Target, large ribosomal subunit protein bL21 from Granulibacter bethesdensis: MFAVIRTGGKQYRVTPNAVLKVEKLEAEPGSTITFTDVLAVGGEGNLTIGAPVVAGASVTATVIAQDRLDKIVVFKKRRRQNSRRKNGHRQHVTVLRVGDIVAA

Starting nanobody (VHH): EVQLQASGGGLVQAGGSLRLSCAASGRTSRIIVMAWFRQAPGKEREFVTAIITADGFTSYTDSVKGRFTISRDNAKNTVYLEMNSLKPEDTAVYYCATALLGEVIYMDNGEDYNYWGQGTQVTVSS

Predicted starting complex, target first:
Amino acid sequence: MFAVIRTGGKQYRVTPNAVLKVEKLEAEPGSTITFTDVLAVGGEGNLTIGAPVVAGASVTATVIAQDRLDKIVVFKKRRRQNSRRKNGHRQHVTVLRVGDIVAA
Amino acid sequence: EVQLQASGGGLVQAGGSLRLSCAASGRTSRIIVMAWFRQAPGKEREFVTAIITADGFTSYTDSVKGRFTISRDNAKNTVYLEMNSLKPEDTAVYYCATALLGEVIYMDNGEDYNYWGQGTQVTVSS
Repeated sequence: MFAVIRTGGKQYRVTPNAVLKVEKLEAEPGSTITFTDVLAVGGEGNLTIGAPVVAGASVTATVIAQDRLDKIVVFKKRRRQNSRRKNGHRQHVTVLRVGDIVAA
Repeated sequence: EVQLQASGGGLVQAGGSLRLSCAASGRTSRIIVMAWFRQAPGKEREFVTAIITADGFTSYTDSVKGRFTISRDNAKNTVYLEMNSLKPEDTAVYYCATALLGEVIYMDNGEDYNYWGQGTQVTVSS
């Protein structure tokens, strides 16, 4: 079973236990988030497409990290030696582990 | 870049136990998932188990649940696979793998793993 969710202006195809990097969400590591912007649910030859969302469907996820994946170490000697300053800037991200997918 | 060194394989009788280890070195701070896969002769490589570095969540393929245990030593960036009640069908080369970055990591999909160890042979005789 899989779902397509929308968060932070992007769409993600997810399955249970997948690890997902999304635009930053306001939640503490260890907490559970429920996504209701489920655009599709499918698997085993079945596919339900939302118009725009699949009513009653949801995806839960556990927050496993916030803003940790890039560049924290860089501030030891900031500015002098790192990357291009233009498009190398960090994304603020939340790392999630997908839990249950509930089809409506 | 990450280097992985797997060890601990060998020959064991059915019902026996082995402990595999996989040490990660290099740029290990960005490792998100560490996993074991295995490949038997003439078969495709298959997922065995994985652990998420941040929260210790573990996942196992059904055929090894209750017999195999994955664990991790964060200080050493090393994962272990404790294999108990071994069966001849567990005979395979066991590979460790790590996944660092991406939009999505499916833990049981080998294509999502960025770095792979050389493998260690496990042979279970009847």

The site lay mainly on the target's β-strands (numbering is sequential along each chain, not by an antibody scheme). In the binder's CDR3 loop, Glu103 and Ile105 formed backbone-to-backbone hydrogen bonds with target Lys21 and Val19, respectively. Binder Tyr106 hydrogen-bonded to the backbone of target Arg13 and lay against target Thr15 and Ala18, while binder Met107 touched target Asn17.

In CDR2, Ile52 contacted target Val19 and Arg97, and Phe57 contacted target Asn17 and Arg97. Binder Asp55 rested on target Ile64 and formed a salt bridge with target Arg97.

All structures and binding outcomes described here were computed, not measured. Each round made substitutions in the parent sequence, meaning the best binder design up to that point.

## Round 1: positions 52, 57 and 106

Ile52→Met and Phe57→Pro in CDR2, with Tyr106→Val in CDR3, made predicted binding far weaker. The variant could not be placed reliably on the target. All three original side chains had made contacts, and the loss of two aromatic rings probably removed much of the packing surface, although no substitution was tested separately.

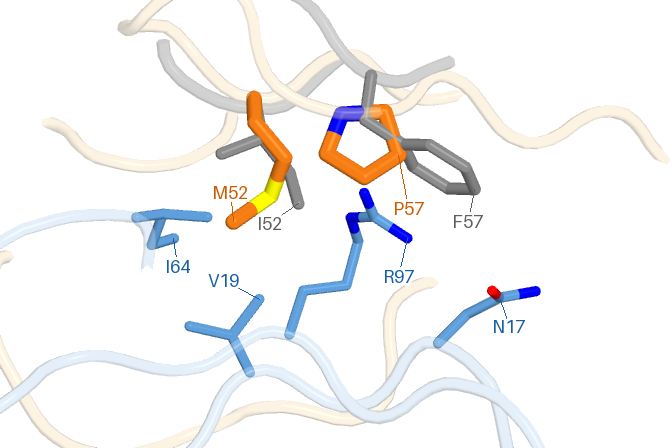
Ile52→Met and Phe57→Pro overlaid on the parent pose near target Asn17, Val19, Ile64 and Arg97, with old side chains gray, new ones orange and target residues blue. Throughout, dashed lines are the polar contacts of just the one model drawn; the description keeps to bonds found in a majority of the models.

## Round 2: position 55

Asp55→Phe in CDR2 scored far below the parent sequence. Aspartate had touched target Ile64 and paired with target Arg97, whereas phenylalanine gave no dependable complex. The lost charge, the bulk of the ring or both could have been responsible.

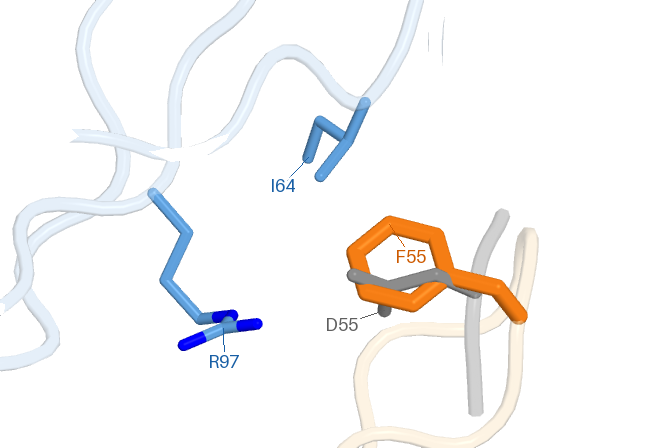
Asp55→Phe overlaid on the parent pose beside target Ile64 and Arg97.

## Round 3: positions 30, 101, 105 and 111

Arg30→Ser in CDR1, with Leu101→Pro, Ile105→Leu and Glu111→Arg in CDR3, was disfavored by the calculation. Pro101 lay against target Lys21, Leu105 kept the backbone bond to target Val19, and neither Ser30 nor Arg111 made a lasting contact.

Elsewhere, binder Glu103 gained a salt bridge with target Lys10, Ile52 exchanged target Val19 for Ile64, and Asp55 lost target Ile64. These mixed changes did not clearly explain the decline.

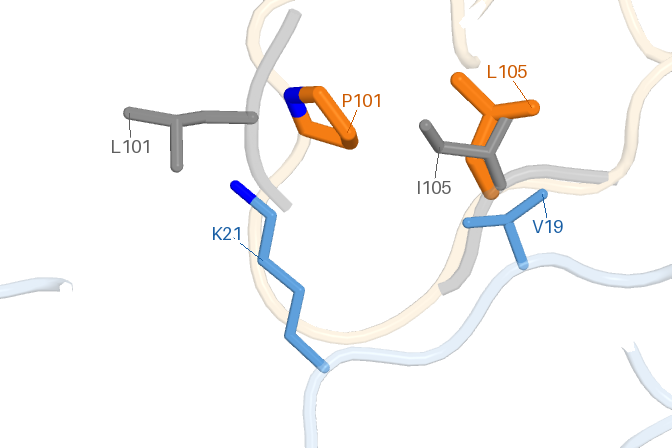
Leu101→Pro and Ile105→Leu with target Val19 and Lys21.

## Round 4: positions 33, 52 and 103

With Val33→Ile in CDR1, Ile52→Thr in CDR2 and Glu103→Asp in CDR3, predicted binding was stronger. The longer Ile33 packed against target Val19, which valine had only grazed, while the smaller Thr52 gave up its packing on target Val19 and Arg97. Asp103 kept the backbone bond to target Lys21 and added a salt bridge to it, suggesting that the shorter acid placed its charge well.

Binder Ala54 also gained contact with target Ile64, and Val104 with target Tyr12. All three substitutions were carried forward, their separate contributions unresolved.

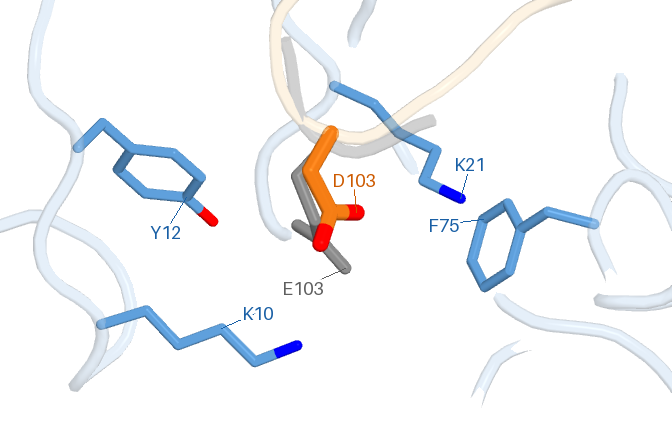
Glu103→Asp with target Lys10, Tyr12, Lys21 and Phe75.

## Round 5: position 100

Leu100→Gly in CDR3 scored above the parent sequence and was retained. Leucine had made no persistent contact, whereas the glycine backbone hydrogen-bonded to target Lys21. Glycine allows backbone angles that other residues resist, which may have let the loop reach the lysine. The gain came even though binder Leu101 lost its packing on target Lys21 and Val95, and binder Arg30 now lay near the lysine's like charge.

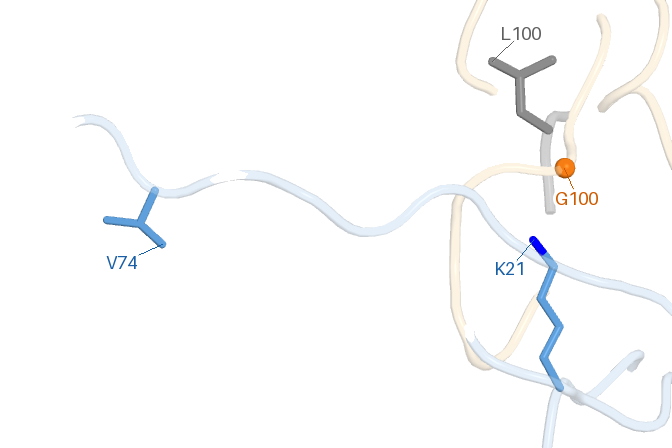
Leu100→Gly with target Lys21 and Val74.

## Round 6: position 30

Arg30→Ser in CDR1 left predicted binding essentially unchanged, and the parent sequence was kept. Serine removed the positive charge near target Lys21 and formed no stable contact of its own. Any repulsion from the arginine had apparently cost little.

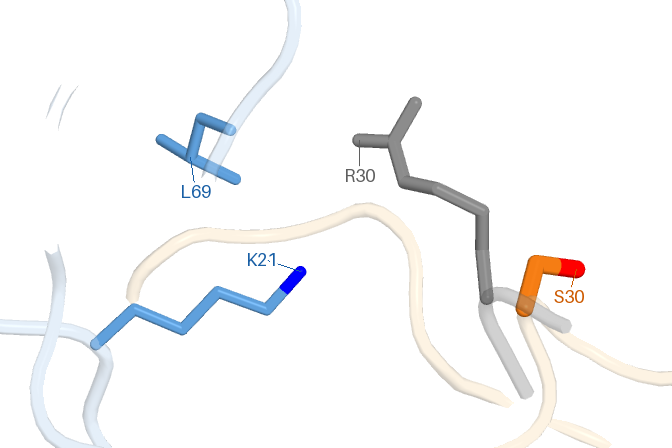
Arg30→Ser with target Lys21 and Leu69.

## Round 7: position 33

Ile33→Tyr in CDR1 was expected to hurt binding severely. Isoleucine had fitted against target Val19, but no reliable binding mode emerged with tyrosine. A space that accepted valine and isoleucine was probably too tight for a large ring with a polar tip.

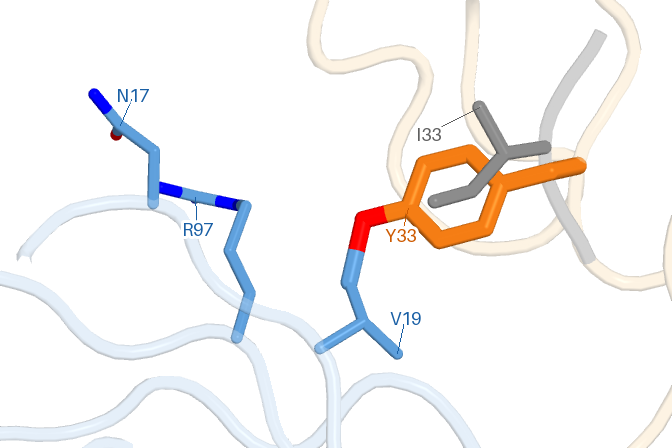
Ile33→Tyr with target Asn17, Val19 and Arg97.

## Round 8: positions 30, 55, 102 and 114

The combination of Arg30→Ser in CDR1, Asp55→Leu in CDR2, and Gly102→Arg and Asn114→Asp in CDR3 was superior by the score. Leu55 gave up the salt bridge with target Arg97 but stayed against target Ile64, a natural partner for an aliphatic side chain. Arg102 only brushed target Leu20 and Lys21, and Ser30 and Asp114 had no consistent partners.

The binder shifted on the site. Its Phe57 left target Asn17 for Thr62 and Ile64, and its Leu101 regained target Lys21, while Gly100 lost its bond to that lysine and Met107 lost a contact with target Arg97. Better hydrophobic packing may explain the gain, though no single substitution could be credited. The Asp55 salt bridge was dispensable here, hinting that ring bulk had mattered in round 2. All four substitutions entered the parent sequence.

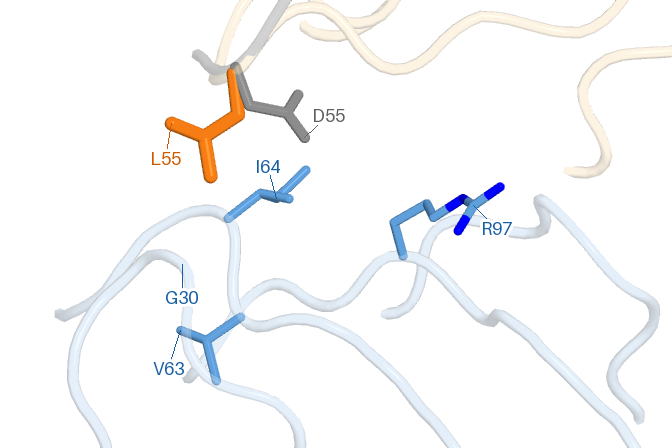
Asp55→Leu with target Gly30, Val63, Ile64 and Arg97.

## Round 9: positions 101, 102, 103 and 105

Leu101→Phe, Arg102→Lys, Asp103→Val and Ile105→Asp, all in CDR3, were strongly disfavored by the calculation. No credible complex was obtained. In the parent sequence, Asp103 formed salt bridges with target Lys10 and Lys21, and Leu101 lay against target Lys21 and Val95. Valine could not supply those bridges, and an acid at position 105 may have been poorly suited to the neighborhood of target Val19.

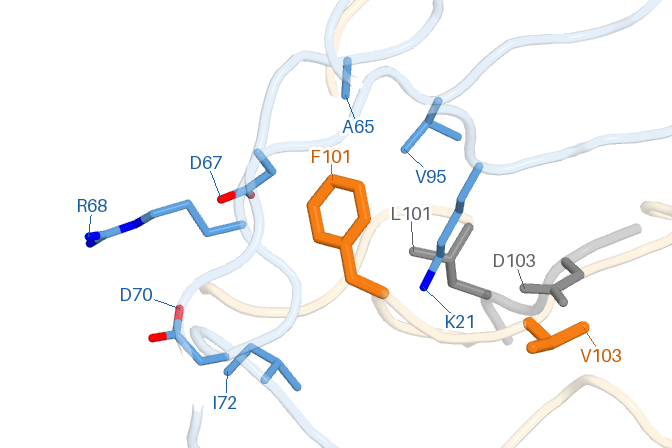
Asp103→Val and Leu101→Phe with target residues including Lys21, Ile72 and Val95.

## Round 10: positions 55, 57 and 103

Leu55→Ile and Phe57→His in CDR2, with Asp103→Glu in CDR3, scored far below the parent sequence. The substitutions looked conservative, yet the binder's placement became uncertain. The more polar histidine may have replaced phenylalanine poorly against target Thr62, Ile64 and Arg97, and isoleucine's branching may have altered the fit to target Ile64. Glu103 had been compatible with a defined pose in the starting design, so it was not an obvious sole cause.

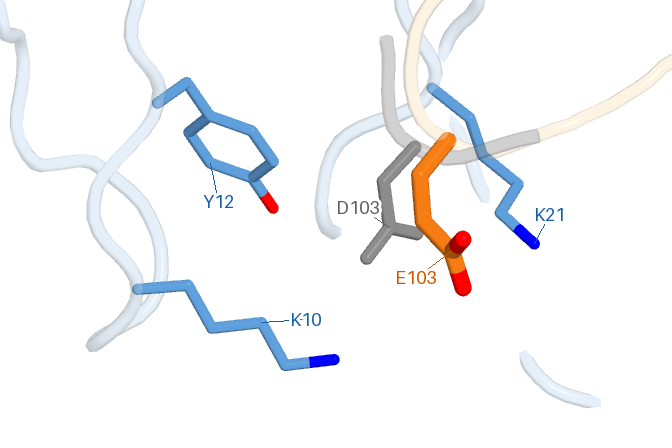
Asp103→Glu with target Lys10, Tyr12 and Lys21.

## Round 11: positions 101, 102, 103 and 106

After the CDR3 substitutions Leu101→Pro, Arg102→Thr, Asp103→Glu and Tyr106→Asp, predicted binding was much weaker. Without a trustworthy structure, the new contacts were unknown. The set removed the ring that had covered target Arg13, Thr15 and Ala18, lengthened the acid facing the target lysines and constrained the backbone with proline. These effects may have compounded one another.

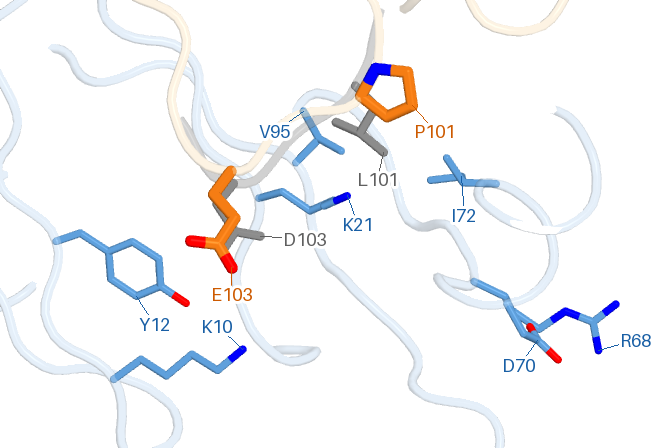
Asp103→Glu and Leu101→Pro with target residues including Lys10, Tyr12, Lys21 and Val95.

## Round 12: positions 54, 55, 57 and 106

A variant with Ala54→Pro, Leu55→Gly and Phe57→Tyr in CDR2 and Tyr106→Pro in CDR3 was markedly inferior by the score. Pro54 touched target Ala65 as well as Ile64, and Tyr57 kept the contacts of phenylalanine. However, Gly55 lost target Ile64, and Pro106 lost the bond to target Arg13 and only skimmed Thr15 and Ala18.

New contacts linked binder Thr58, Asp103 and Met107 to target Arg97, Tyr12 and Val19, respectively, but apparently did not offset the losses.

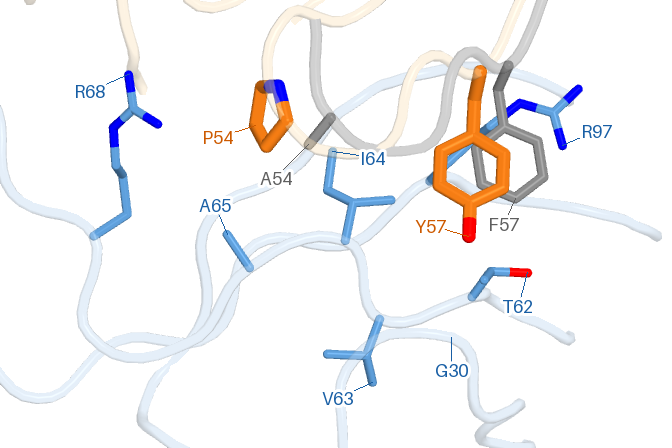
Phe57→Tyr and Ala54→Pro with target residues including Thr62, Ile64, Ala65 and Arg97.

## Round 13: position 106

On its own, Tyr106→Asp in CDR3 was expected to hurt binding. Aspartate hydrogen-bonded to target Thr15, but lost tyrosine's bond to the target Arg13 backbone and its packing across Arg13, Thr15 and Ala18. Binder Met107 also lost target Asn17. A small polar group evidently could not replace the ring. The decline was milder than in round 11, implying that the other substitutions there added harm.

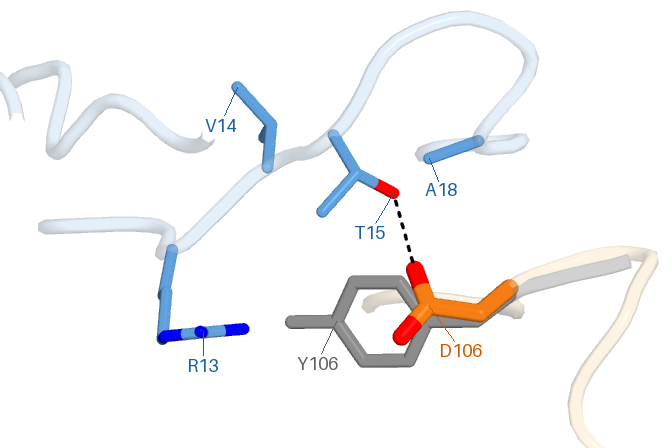
Tyr106→Asp with target Arg13, Val14, Thr15 and Ala18.

## Round 14: positions 32, 104 and 106

Ile32→Ser in CDR1, with Val104→Ile and Tyr106→Val in CDR3, scored far below the parent sequence. The calculation found no convincing arrangement of the two chains. Ile32 had made only marginal contact with target Val19, and Val104 had rested on target Leu20. Loss of the tyrosine plausibly contributed, but crowding at position 104 or an altered CDR1 could not be excluded.

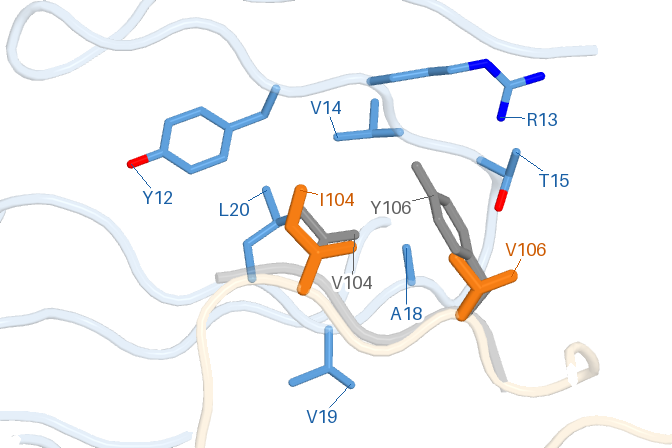
Tyr106→Val and Val104→Ile overlaid on the parent pose near target residues including Arg13, Thr15, Ala18 and Leu20.

## Round 15: positions 52, 101, 103 and 105

Thr52→Ser in CDR2, with Leu101→Gly, Asp103→Ala and Ile105→Gly in CDR3, greatly weakened predicted binding. Every side chain became smaller, and the complex was no longer well defined. The groups that had packed against target Val95 and paired with target Lys10 and Lys21 were gone. The added glycines may also have loosened the segment that bonded to the target backbone.

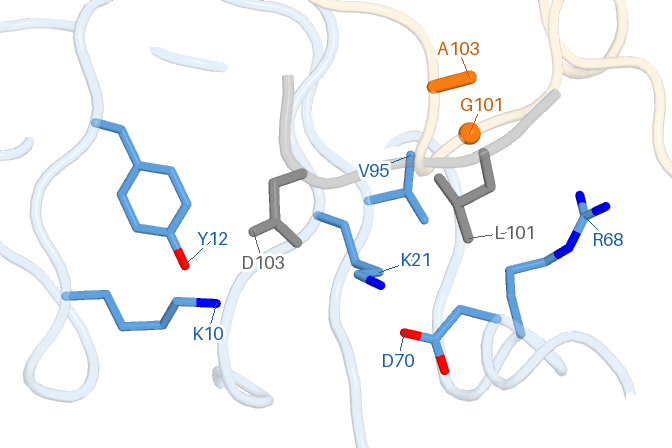
Asp103→Ala and Leu101→Gly with target residues including Lys10, Lys21 and Val95.

## Round 16: positions 59, 101, 104 and 106

Ser59→Ala in CDR2, with Leu101→Glu, Val104→Ile and Tyr106→Trp in CDR3, was heavily disfavored by the calculation. Ser59 had touched target Asn17, but the variant's contacts could not be assigned with confidence. Glutamate put a charge where leucine had met target Val95, and tryptophan, though aromatic, is larger than tyrosine and lacks its hydroxyl. Either mismatch could have contributed.

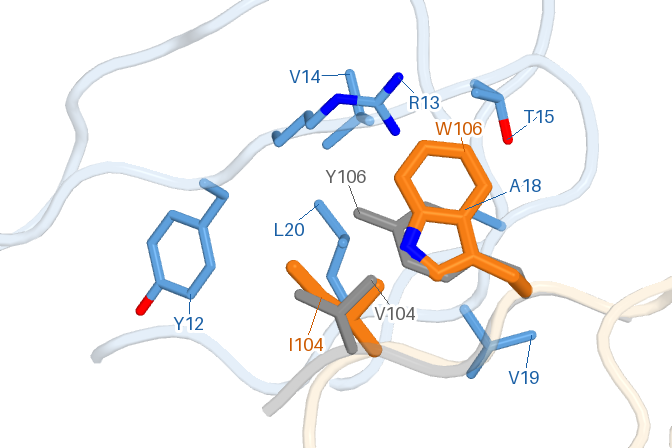
Tyr106→Trp and Val104→Ile overlaid on the parent pose near target residues including Arg13, Thr15, Ala18 and Leu20.

## Round 17: positions 101, 102 and 105

The CDR3 set Leu101→Pro, Arg102→Ile and Ile105→Leu was far inferior by the score. It yielded no secure pose, although Pro101 and Leu105 had contacted target Lys21 and Val19 in round 3. Arg102 had scarcely touched the target, so the contacts did not explain the size of the loss.

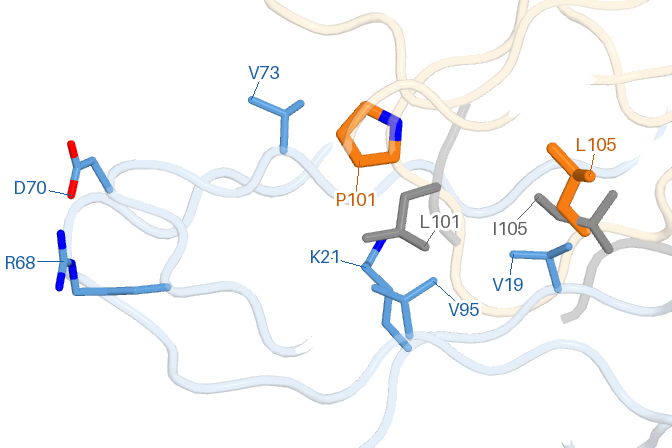
Leu101→Pro and Ile105→Leu with target residues including Val19, Lys21 and Val95.

## Final design and target preferences

The best design was the one from round 8: EVQLQASGGGLVQAGGSLRLSCAASGRTSSIIIMAWFRQAPGKEREFVTAITTALGFTSYTDSVKGRFTISRDNAKNTVYLEMNSLKPEDTAVYYCATAGLRDVIYMDNGEDYDYWGQGTQVTVSS

It carried Arg30→Ser, Val33→Ile, Ile52→Thr, Asp55→Leu, Leu100→Gly, Gly102→Arg, Glu103→Asp and Asn114→Asp. Its predicted binding was far stronger than that of the starting design, and its interface was modelled with confidence.

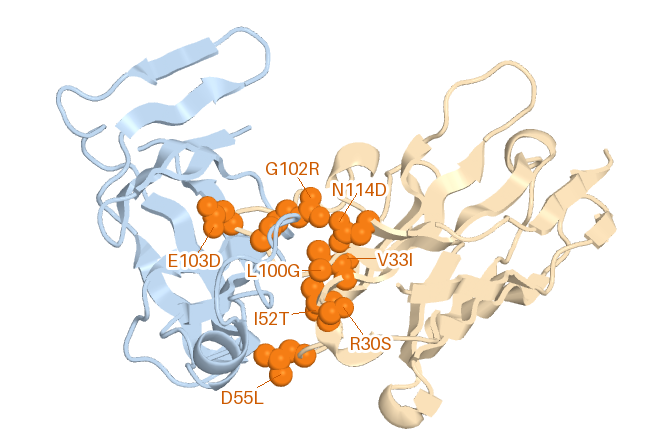
The final complex, with the target pale blue, the binder pale orange and side chains that differ from the start as orange spheres.

The predictions favored a CDR3 whose backbone paired with target Lys21 and Val19 through positions 103 and 105. Along that loop, they favored a flexible glycine at 100, leucine at 101 against target Lys21 and Val95, a short acid at 103 for target Lys10 and Lys21, and valine at 104 against target Leu20. Tyrosine at 106 supplied both a packing surface and a hydrogen bond to the target Arg13 backbone.

Outside CDR3, they favored moderately sized aliphatic side chains at 33 and 55, facing target Val19 and Ile64, and phenylalanine at 57 across target Thr62, Ile64 and Arg97. Binder Ala54 added contact with target Ile64, and Ser59 and Met107 with target Asn17.

Single substitutions argued against tyrosine at 33, phenylalanine at 55 and aspartate at 106. Combined substitutions, which were less conclusive about any one position, argued against replacing Phe57 or Tyr106, removing the acid at 103, or putting proline or glycine at the CDR3 positions that held the target.